A nanobody against DarT, change by change

A glutamate on a helix of the target made a natural landmark for this site, because two arginines of the starting nanobody converged on it. The target was a DarT ssDNA thymidine ADP-ribosyltransferase family protein from Pseudomonadota, possibly a single domain of it.

Target sequence: MLNLIAMLRHPLNAAILSADQSTRGLIVEAAVEKRKIKFVWHFTRLENLDSILLNGLVPRAILEAQSTSAIYNDAYRLDGEKAANCLSIGHPNYKMFFSLRQHNPQQEWVVLACKPSILWLKDCAFCYENAASSNVKAIPLASRKGLGAFEKLFSPADGKPCRTDLKLPDDCPTNPQAEVLVFDIIEPKYILGAVCQSSSRRDELKAKYPNFGFLYHKSLFSARMDYSHWK

Starting nanobody: QWQLVESGGGLVQAGGSLRLSCTASGFIFSDLVMGWYRQTAGNEREWVALINSFGVAVYADSVKGRFTISRDNAKNTVYLQMNSLKPEDTAVYYCTARRRETDRLRYGRYWGQGTPVTVSS

Backbone model:
């Protein structure tokens, strides 16, 4: 009598599952390349930067499991996905970023620039609008992964002009609140550097972390050019 | 120490064909996703094709149907067969390799030195 559990753990079955995973990653990699995505963005409080450059971006659920006194990013995760890091393609989620900055106007922020390889080498969910929205949460998590979910980031939005009329770059999702949930630690090797709110902060960080890139640039702390269509 | 060595570039008339080769050494070739990018003066490198260790290939829209990527695992070599060449295919062609990311150890994208291709009209 054939033992199904022993068959599922057989080395041939593991090789078949590995081939499927590699092919799914390759397909997403091709889609990322077609869009010319060069960076994935993550905004965070400045005081988190030292730990992130040393330890990586660690999902909140992992931080909580490792320490009762851990200091977290103050960003509230309305989607309930504490097991994920929240990132953006093309431009930061400026609506969320603006809301957080208004809540604590004295707080200094940085925008991390991460390698796009996260999108096919990590376990990612692609949310075509804010991950906490009822429309996104109604979709099973497994259906928010892979090529179809990635391409939906760039689909036309109901009641909005087409992407060409919005003058959206190829690498920019249609909805400014589109997000990527990454369900694992993002190690420091995926982090290229950060964009700072001032030139003095940029220079300080460049001296402290010579292996990382730092820029001063206001655009990533501002709305997209099409902001008037998304009120 | 690793190497990626391209060959097969040159001058060809429009409508012609070329076959590029890239031999990888210093890797476990069965762990690699192999590919080709190209670059024209003053522009960023442009993706052309990728092939995983299981033989599945993906192509940029501009080359689909004209170019074929293949690999010979016994020779640690990837090929790009370029047919129906157009003047806009003129570029320096770069072999690229990356590992499948199975954990946090050896990863990154590696590049060859490039092989120039010129397609005359």
């Amino acid at each position: 009598m054939l033992n199904l559990i022993a068959m599922l753990r057989h080395p041939l079955n593991a090789a078949i599952l590995s081939a499927d995973q590699s092919t799914r990653g390759l397909i997403v990699e091709a889609a990322v390349e077609k869009r010319k995505i060069k960076f994935v963005w993550h905004f965070t409080r400045l005081e988190n930067l030292d730990s992130i450059l040393l330890n990586g971006l660690v999902p909140r659920a992992i931080l909580e499991a490792q320490s009762t006194s851990a200091i977290y990013n103050d960003a509230y995760r309305l989607d309930g996905e504490k097991a994920a890091n929240c990132l953006s393609i093309g431009h930061p989620n400026y609506k969320m970023f603006f809301s957080l900055r208004q809540h604590n106007p004295q707080q200094e922020w940085v925008v991390l620039a991460c390698k796009p390889s996260i999108l096919w080498l990590k376990d990612c969910a692609f949310c075509y609008e804010n991950a906490a929205s009822s429309n996104v949460k109604a979709i099973p998590l497994a259906s928010r992964k892979g090529l179809g979910a990635f391409e939906k980031l760039f689909s036309p939005a109901d009641g909005k002009p087409c992407r060409t009329d919005l003058k959206l770059p190829d690498d920019c999702p249609t909805n400014p609140q589109a997000e990527v949930l990454v369900f694992d630690i993002i190690e420091p090797k995926y982090i290229l550097g950060a964009v700072c709110q001032s030139s003095s902060r940029r220079d300080e960080l460049k001296a402290k972390y010579p292996n990382f890139g730092f820029l001063y640039h206001k655009s990533l702390f501002s709305a997209r050019m099409d902001y008037s269509h998304w009120k | 120490q690793w190497q990626l060595v391209e060959s097969g570039g040159g001058l060809v008339q429009a409508g012609g064909s070329l076959r590029l080769s890239c031999t990888a050494s210093g890797f476990i070739f069965s762990d690699l996703v192999m590919g080709w990018y190209r670059q024209t003066a003053g522009n960023e490198r442009e993706w052309v094709a990728l092939i995983n260790s299981f033989g599945v290939a993906v192509y940029a829209d501009s080359v689909k149907g004209r170019f074929t990527i293949s690999r010979d695992n016994a020779k640690n070599t990837v090929y790009l067969q370029m047919n129906s060449l157009k003047p806009e295919d003129t570029a320096v062609y770069y072999c690229t390799a990356r590992r499948r990311e199975t954990d946090r150890l050896r990863y990154g994208r590696y590049w060859g030195q490039g092989t120039p291709v010129t397609v005359s009209s």

Plausible as they may look, both the structures and the binding effects were computed, and none was measured. Numbering runs sequentially along each chain and follows no antibody scheme.

That glutamate was E29, and its partners were R98 and R109 in the binder's CDR3. CDR2 covered the target from S18 to A30, including the hydrophobic L26. In the binder's framework, W47 lay against the helix, Y37 hydrogen-bonded to target E33, and E44 and D61 formed salt bridges with target K38 and K34, respectively.

1. L50F in CDR2 and L105R in CDR3 were together expected to help, relative to the start. Binder L50 had rested against target L26 and E29, and the larger phenylalanine kept both while reaching E33. Position 105 gave up a marginal touch on target K189, and binder Y107 settled against target S117 and L121. Fuller coverage of the helix was a likely explanation, though neither change was tested alone. This variant became the running best.

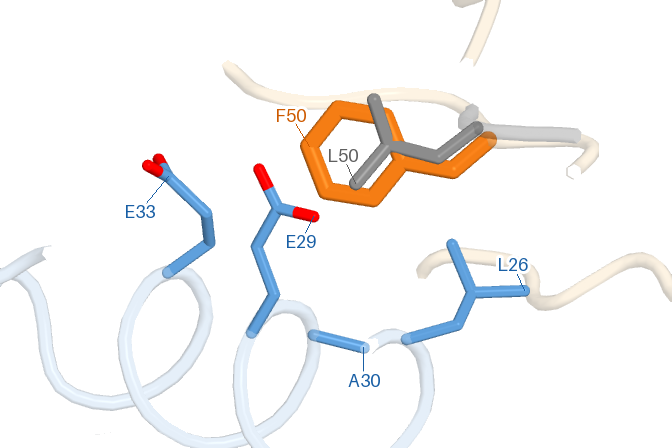
L50F is shown with the old side chain in gray, the new one in orange, and target L26, E29, A30 and E33 in blue. In every panel, a dashed line is a polar contact in that particular model; some don't hold up in repeat predictions, and the text doesn't count them.

2. Pairing N52D in CDR2 with R104L in CDR3 was expected to hurt badly. Binder N52 had hydrogen-bonded to target S22 and T23 and leaned on L26, whereas R104 only grazed target K189. The variant could not be placed reliably on the target. Aspartate lacks the amide's hydrogen-bond donor and would bring a charge beside a leucine, which may have been the trouble, but R104L could not be cleared. Neither was kept.

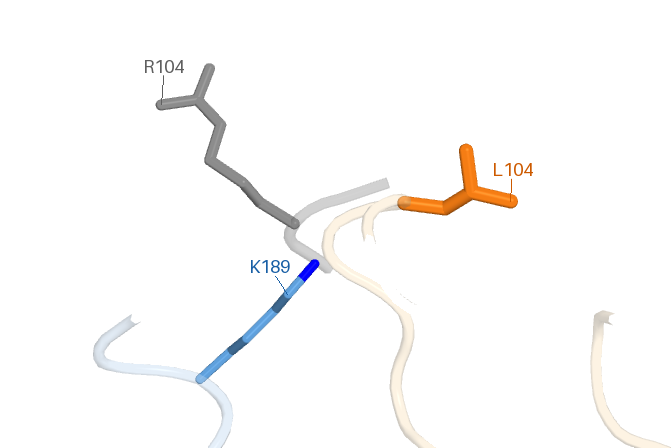
R104L appears near target K189, with the variant laid onto the earlier design's pose.

3. With F54D in CDR2 and Y107R in CDR3, binding was expected to suffer. The ring of binder F54 had covered target S18, A19 and S22, while Y107 had lain against target K115, S117 and L121, hydrogen-bonding to the serine. Neither replacement found a steady partner, the nanobody shifted, and its N52 lost the hydrogen bond to target T23. Lost packing probably mattered, and target K115 may have repelled the arginine. Variant 1 remained the running best.

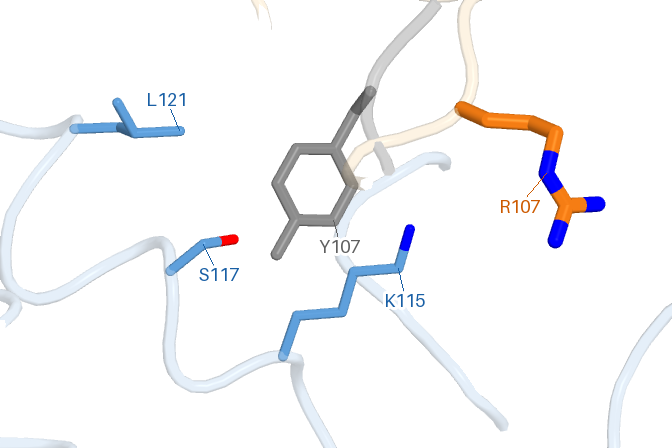
Y107R is drawn with target K115, S117 and L121.

4. The CDR3 changes R100E and Y107D were expected to help. Binder R100 had only brushed target S18, but E100 rested on L17 and hydrogen-bonded to S22. Binder D107 preserved the hydrogen bond to target S117, formed a salt bridge with K115 and touched Y190. Binder R109 also gained a salt bridge to target E33. Position 107 thus seemed able to do without a ring when its charge suited the nearby lysine, although the credit belonged to the pair. Both changes joined the running best.

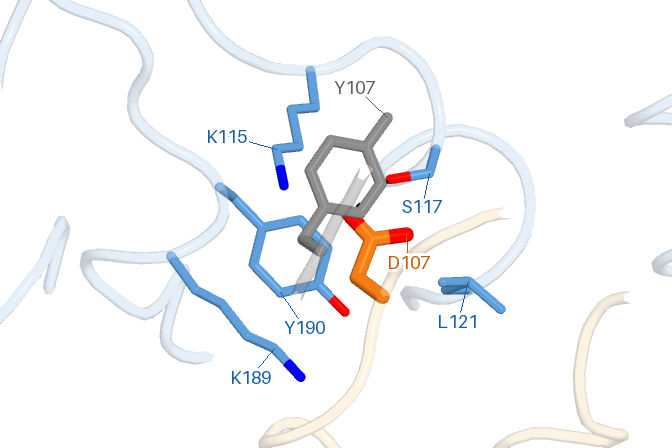
Y107D is shown among target K115, S117, L121, K189 and Y190.

5. On its own, F50R in CDR2 was expected to hurt severely. The phenylalanine had spanned target L26, E29 and E33, and with arginine no dependable binding arrangement emerged. Those glutamates might seem to invite a positive charge, but binder R98 and R109 already paired with them. The position apparently called for a hydrophobic side chain against the helix, and F50 stayed.

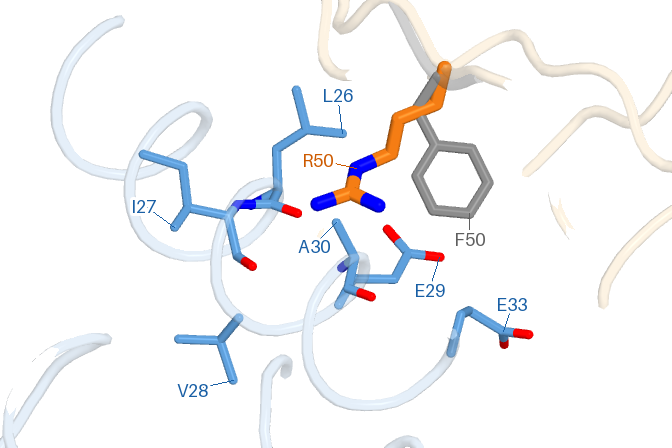
F50R is overlaid on the earlier design's pose, beside target L26 through A30 and E33.

6. V56W in CDR2 came with R105Q in CDR3, a combination expected to hurt greatly. Binder V56 had made light contact with target T23 and L26, and R105 by now had a backbone hydrogen bond to target K189. No convincing complex was predicted. Since glutamine could in principle keep a backbone bond, crowding by the bulky tryptophan was the more natural suspect, though an unproven one. Both changes were dropped.

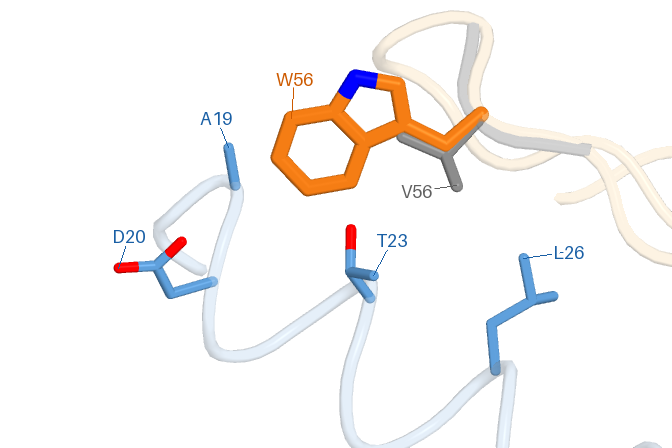
V56W is superimposed on the earlier design's pose, with target A19, D20, T23 and L26.

7. Changing CDR2 by F50H and CDR3 by R98K was expected to do serious harm. Binder F50 had covered target L26, E29 and E33, and R98 had both lain along E29 and formed a salt bridge with it. The variant's placement was too uncertain to show new contacts. Histidine is smaller and more polar than phenylalanine, and lysine lacks arginine's flat, hydrogen-bonding head, so either could have loosened the fit. The running best was unchanged.

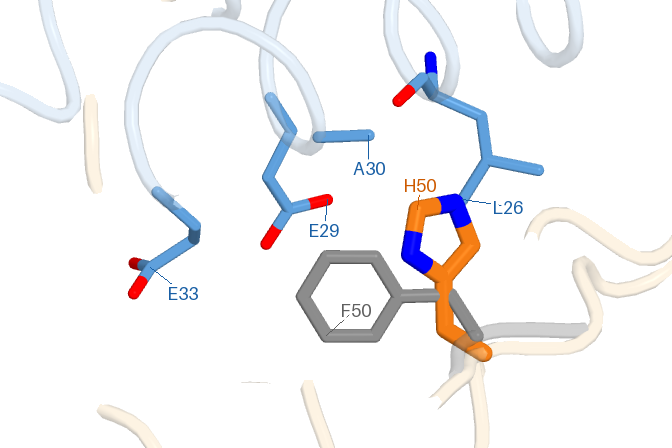
F50H is set onto the earlier design's pose, facing target L26, E29, A30 and E33.

8. R98Y and R105K, both in CDR3, were expected to hurt a great deal. Tyrosine could not reproduce the salt bridge from binder R98 to target E29, whereas lysine retained the charge at 105 and might have kept the backbone bond to target K189. That pointed toward position 98, but with no trustworthy structure it remained an inference. Variant 4 still stood.

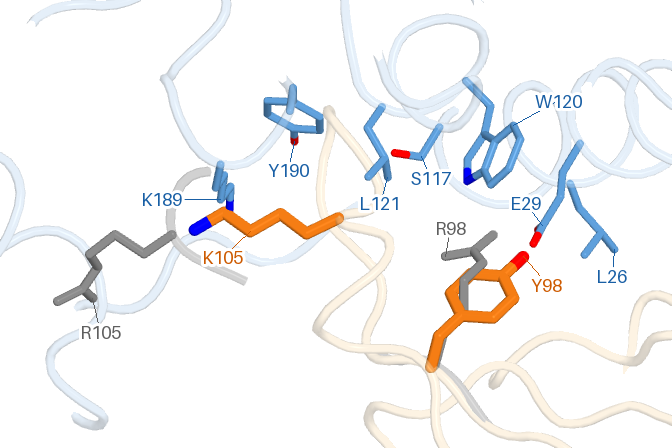
R98Y and R105K are laid onto the earlier design's pose, with target L26, E29, S117, W120, L121, K189 and Y190.

9. V33L in CDR1, together with D103E in CDR3, was expected to hurt sharply. Binder V33 had scarcely reached target L26, and D103 had scarcely reached target K189. Each change added just one carbon, yet the nanobody no longer had a well-defined place on the target. Such faint contacts did not explain the result, and the pair was set aside.

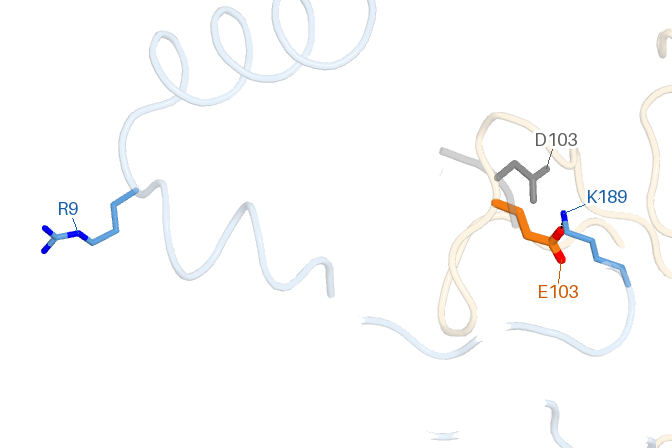
D103E is shown with target R9 and K189.

10. The single CDR3 change T102D was expected to help. The threonine had sat against target L17, while the aspartate instead formed a salt bridge with target K189 as the nanobody shifted. Giving that lysine an oppositely charged partner plausibly outweighed the lost packing, though the shift may have contributed too. D102 was carried into the running best.

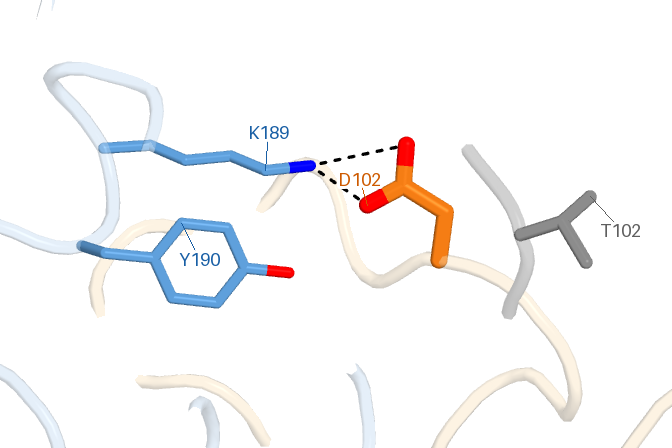
T102D appears with target K189 and Y190, the old binder laid onto the new pose.

11. R98S and R109S in CDR3 were expected to hurt heavily. Both arginines had formed salt bridges with target E29, and R109 also reached target E33. Short, neutral serines could supply neither the reach nor the charge, and no reliable complex resulted. The acidic face of the helix seemed to need positive partners, although the share of each arginine was unresolved. Both arginines were retained.

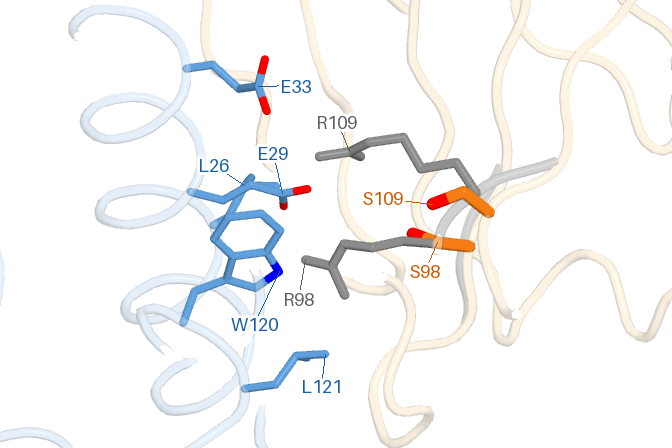
R98S and R109S are overlaid on the earlier design's pose, with target L26, E29, E33, W120 and L121.

12. For F50N in CDR2 with R109I in CDR3, the expected harm was large. Binder F50 had lain across target L26, E29 and E33, and R109 had paired with those same glutamates. The variant put a small polar group in place of the ring and a hydrophobic one in place of the charge, and its position on the target became uncertain. Either mismatch might have sufficed. Variant 10 remained the running best.

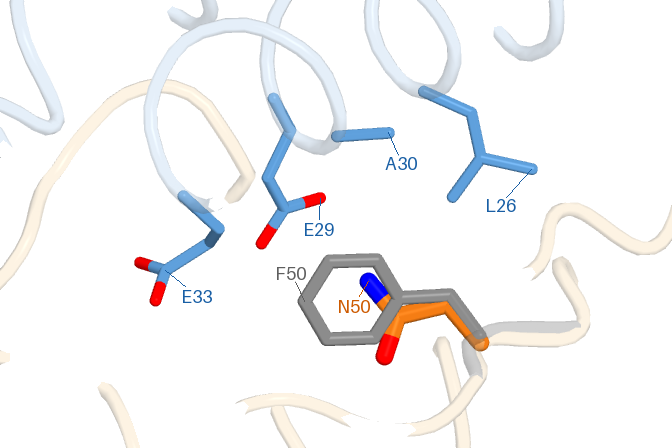
F50N is placed on the earlier design's pose, beside target L26, E29, A30 and E33.

13. V33I alone, in CDR1, was expected to hurt badly. The valine had only skimmed target L26 and E29, yet isoleucine left no credible bound arrangement. The contacts offered little explanation. Taken with the earlier V33L variant, the result suggested a tight space with no room for another carbon, and valine was kept.

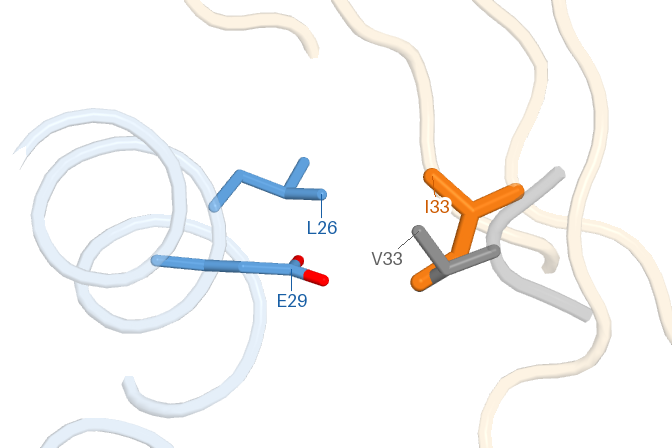
V33I is drawn next to target L26 and E29.

14. F54W in CDR2 and E101A in CDR3 were expected to make little difference. Tryptophan held on to target S18 and A19 but lost S22, while position 101 touched the target only lightly before and after. Binder V56 settled onto target L26, and binder D102 gained a salt bridge to target K122 but approached the like-charged E187. Binder R105 lost a backbone hydrogen bond to target K115. Gains and losses apparently cancelled, and neither change was adopted.

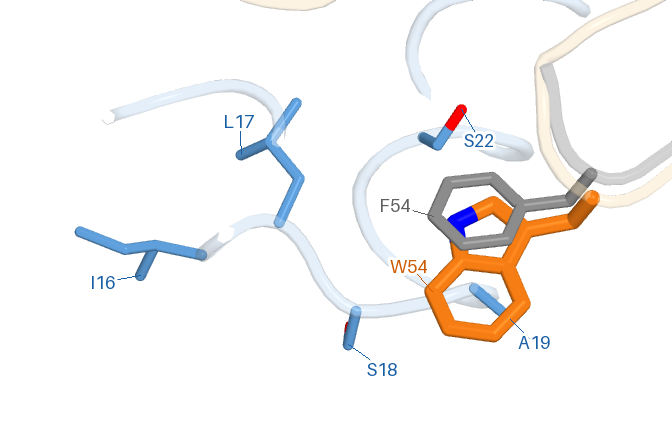
F54W is shown with target I16, L17, S18, A19 and S22.

The best design overall was variant 10, which carried L50F, R100E, T102D, L105R and Y107D. It was predicted to bind far better than the start, with a confidently modelled interface.

Its sequence: QWQLVESGGGLVQAGGSLRLSCTASGFIFSDLVMGWYRQTAGNEREWVAFINSFGVAVYADSVKGRFTISRDNAKNTVYLQMNSLKPEDTAVYYCTARREEDDRRRDGRYWGQGTPVTVSS

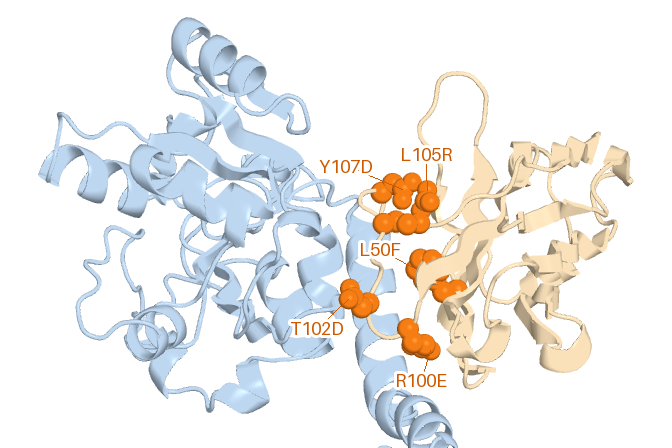
The whole final complex shows the target in pale blue and the binder in pale orange, with side chains that differ from the start as orange spheres.

So what did this target want from a binder? The predictions favored a hydrophobic ring at binder position 50 over target L26, E29 and E33, with arginines at 98 and 109 to meet the glutamates. They also favored keeping an amide at 52 for target S22 and T23, an aromatic at 54 over target S18 and A19, and compact valines at 33 and 56. Binder Y37, E44, W47, V58 and D61 supported the interface but were never varied.

In CDR3, the predictions favored an acid at 102, facing target K189. Acids at 100 and 107 were favored as a pair, although D107 was not among the main contacts of the best design. The clearest things to avoid were arginine at 50 and extra bulk at 33. On the weaker evidence of paired changes, the predictions also discouraged other polar residues at 50, acids at 52 or 54, a large ring at 56, and replacing the arginines that met target E29.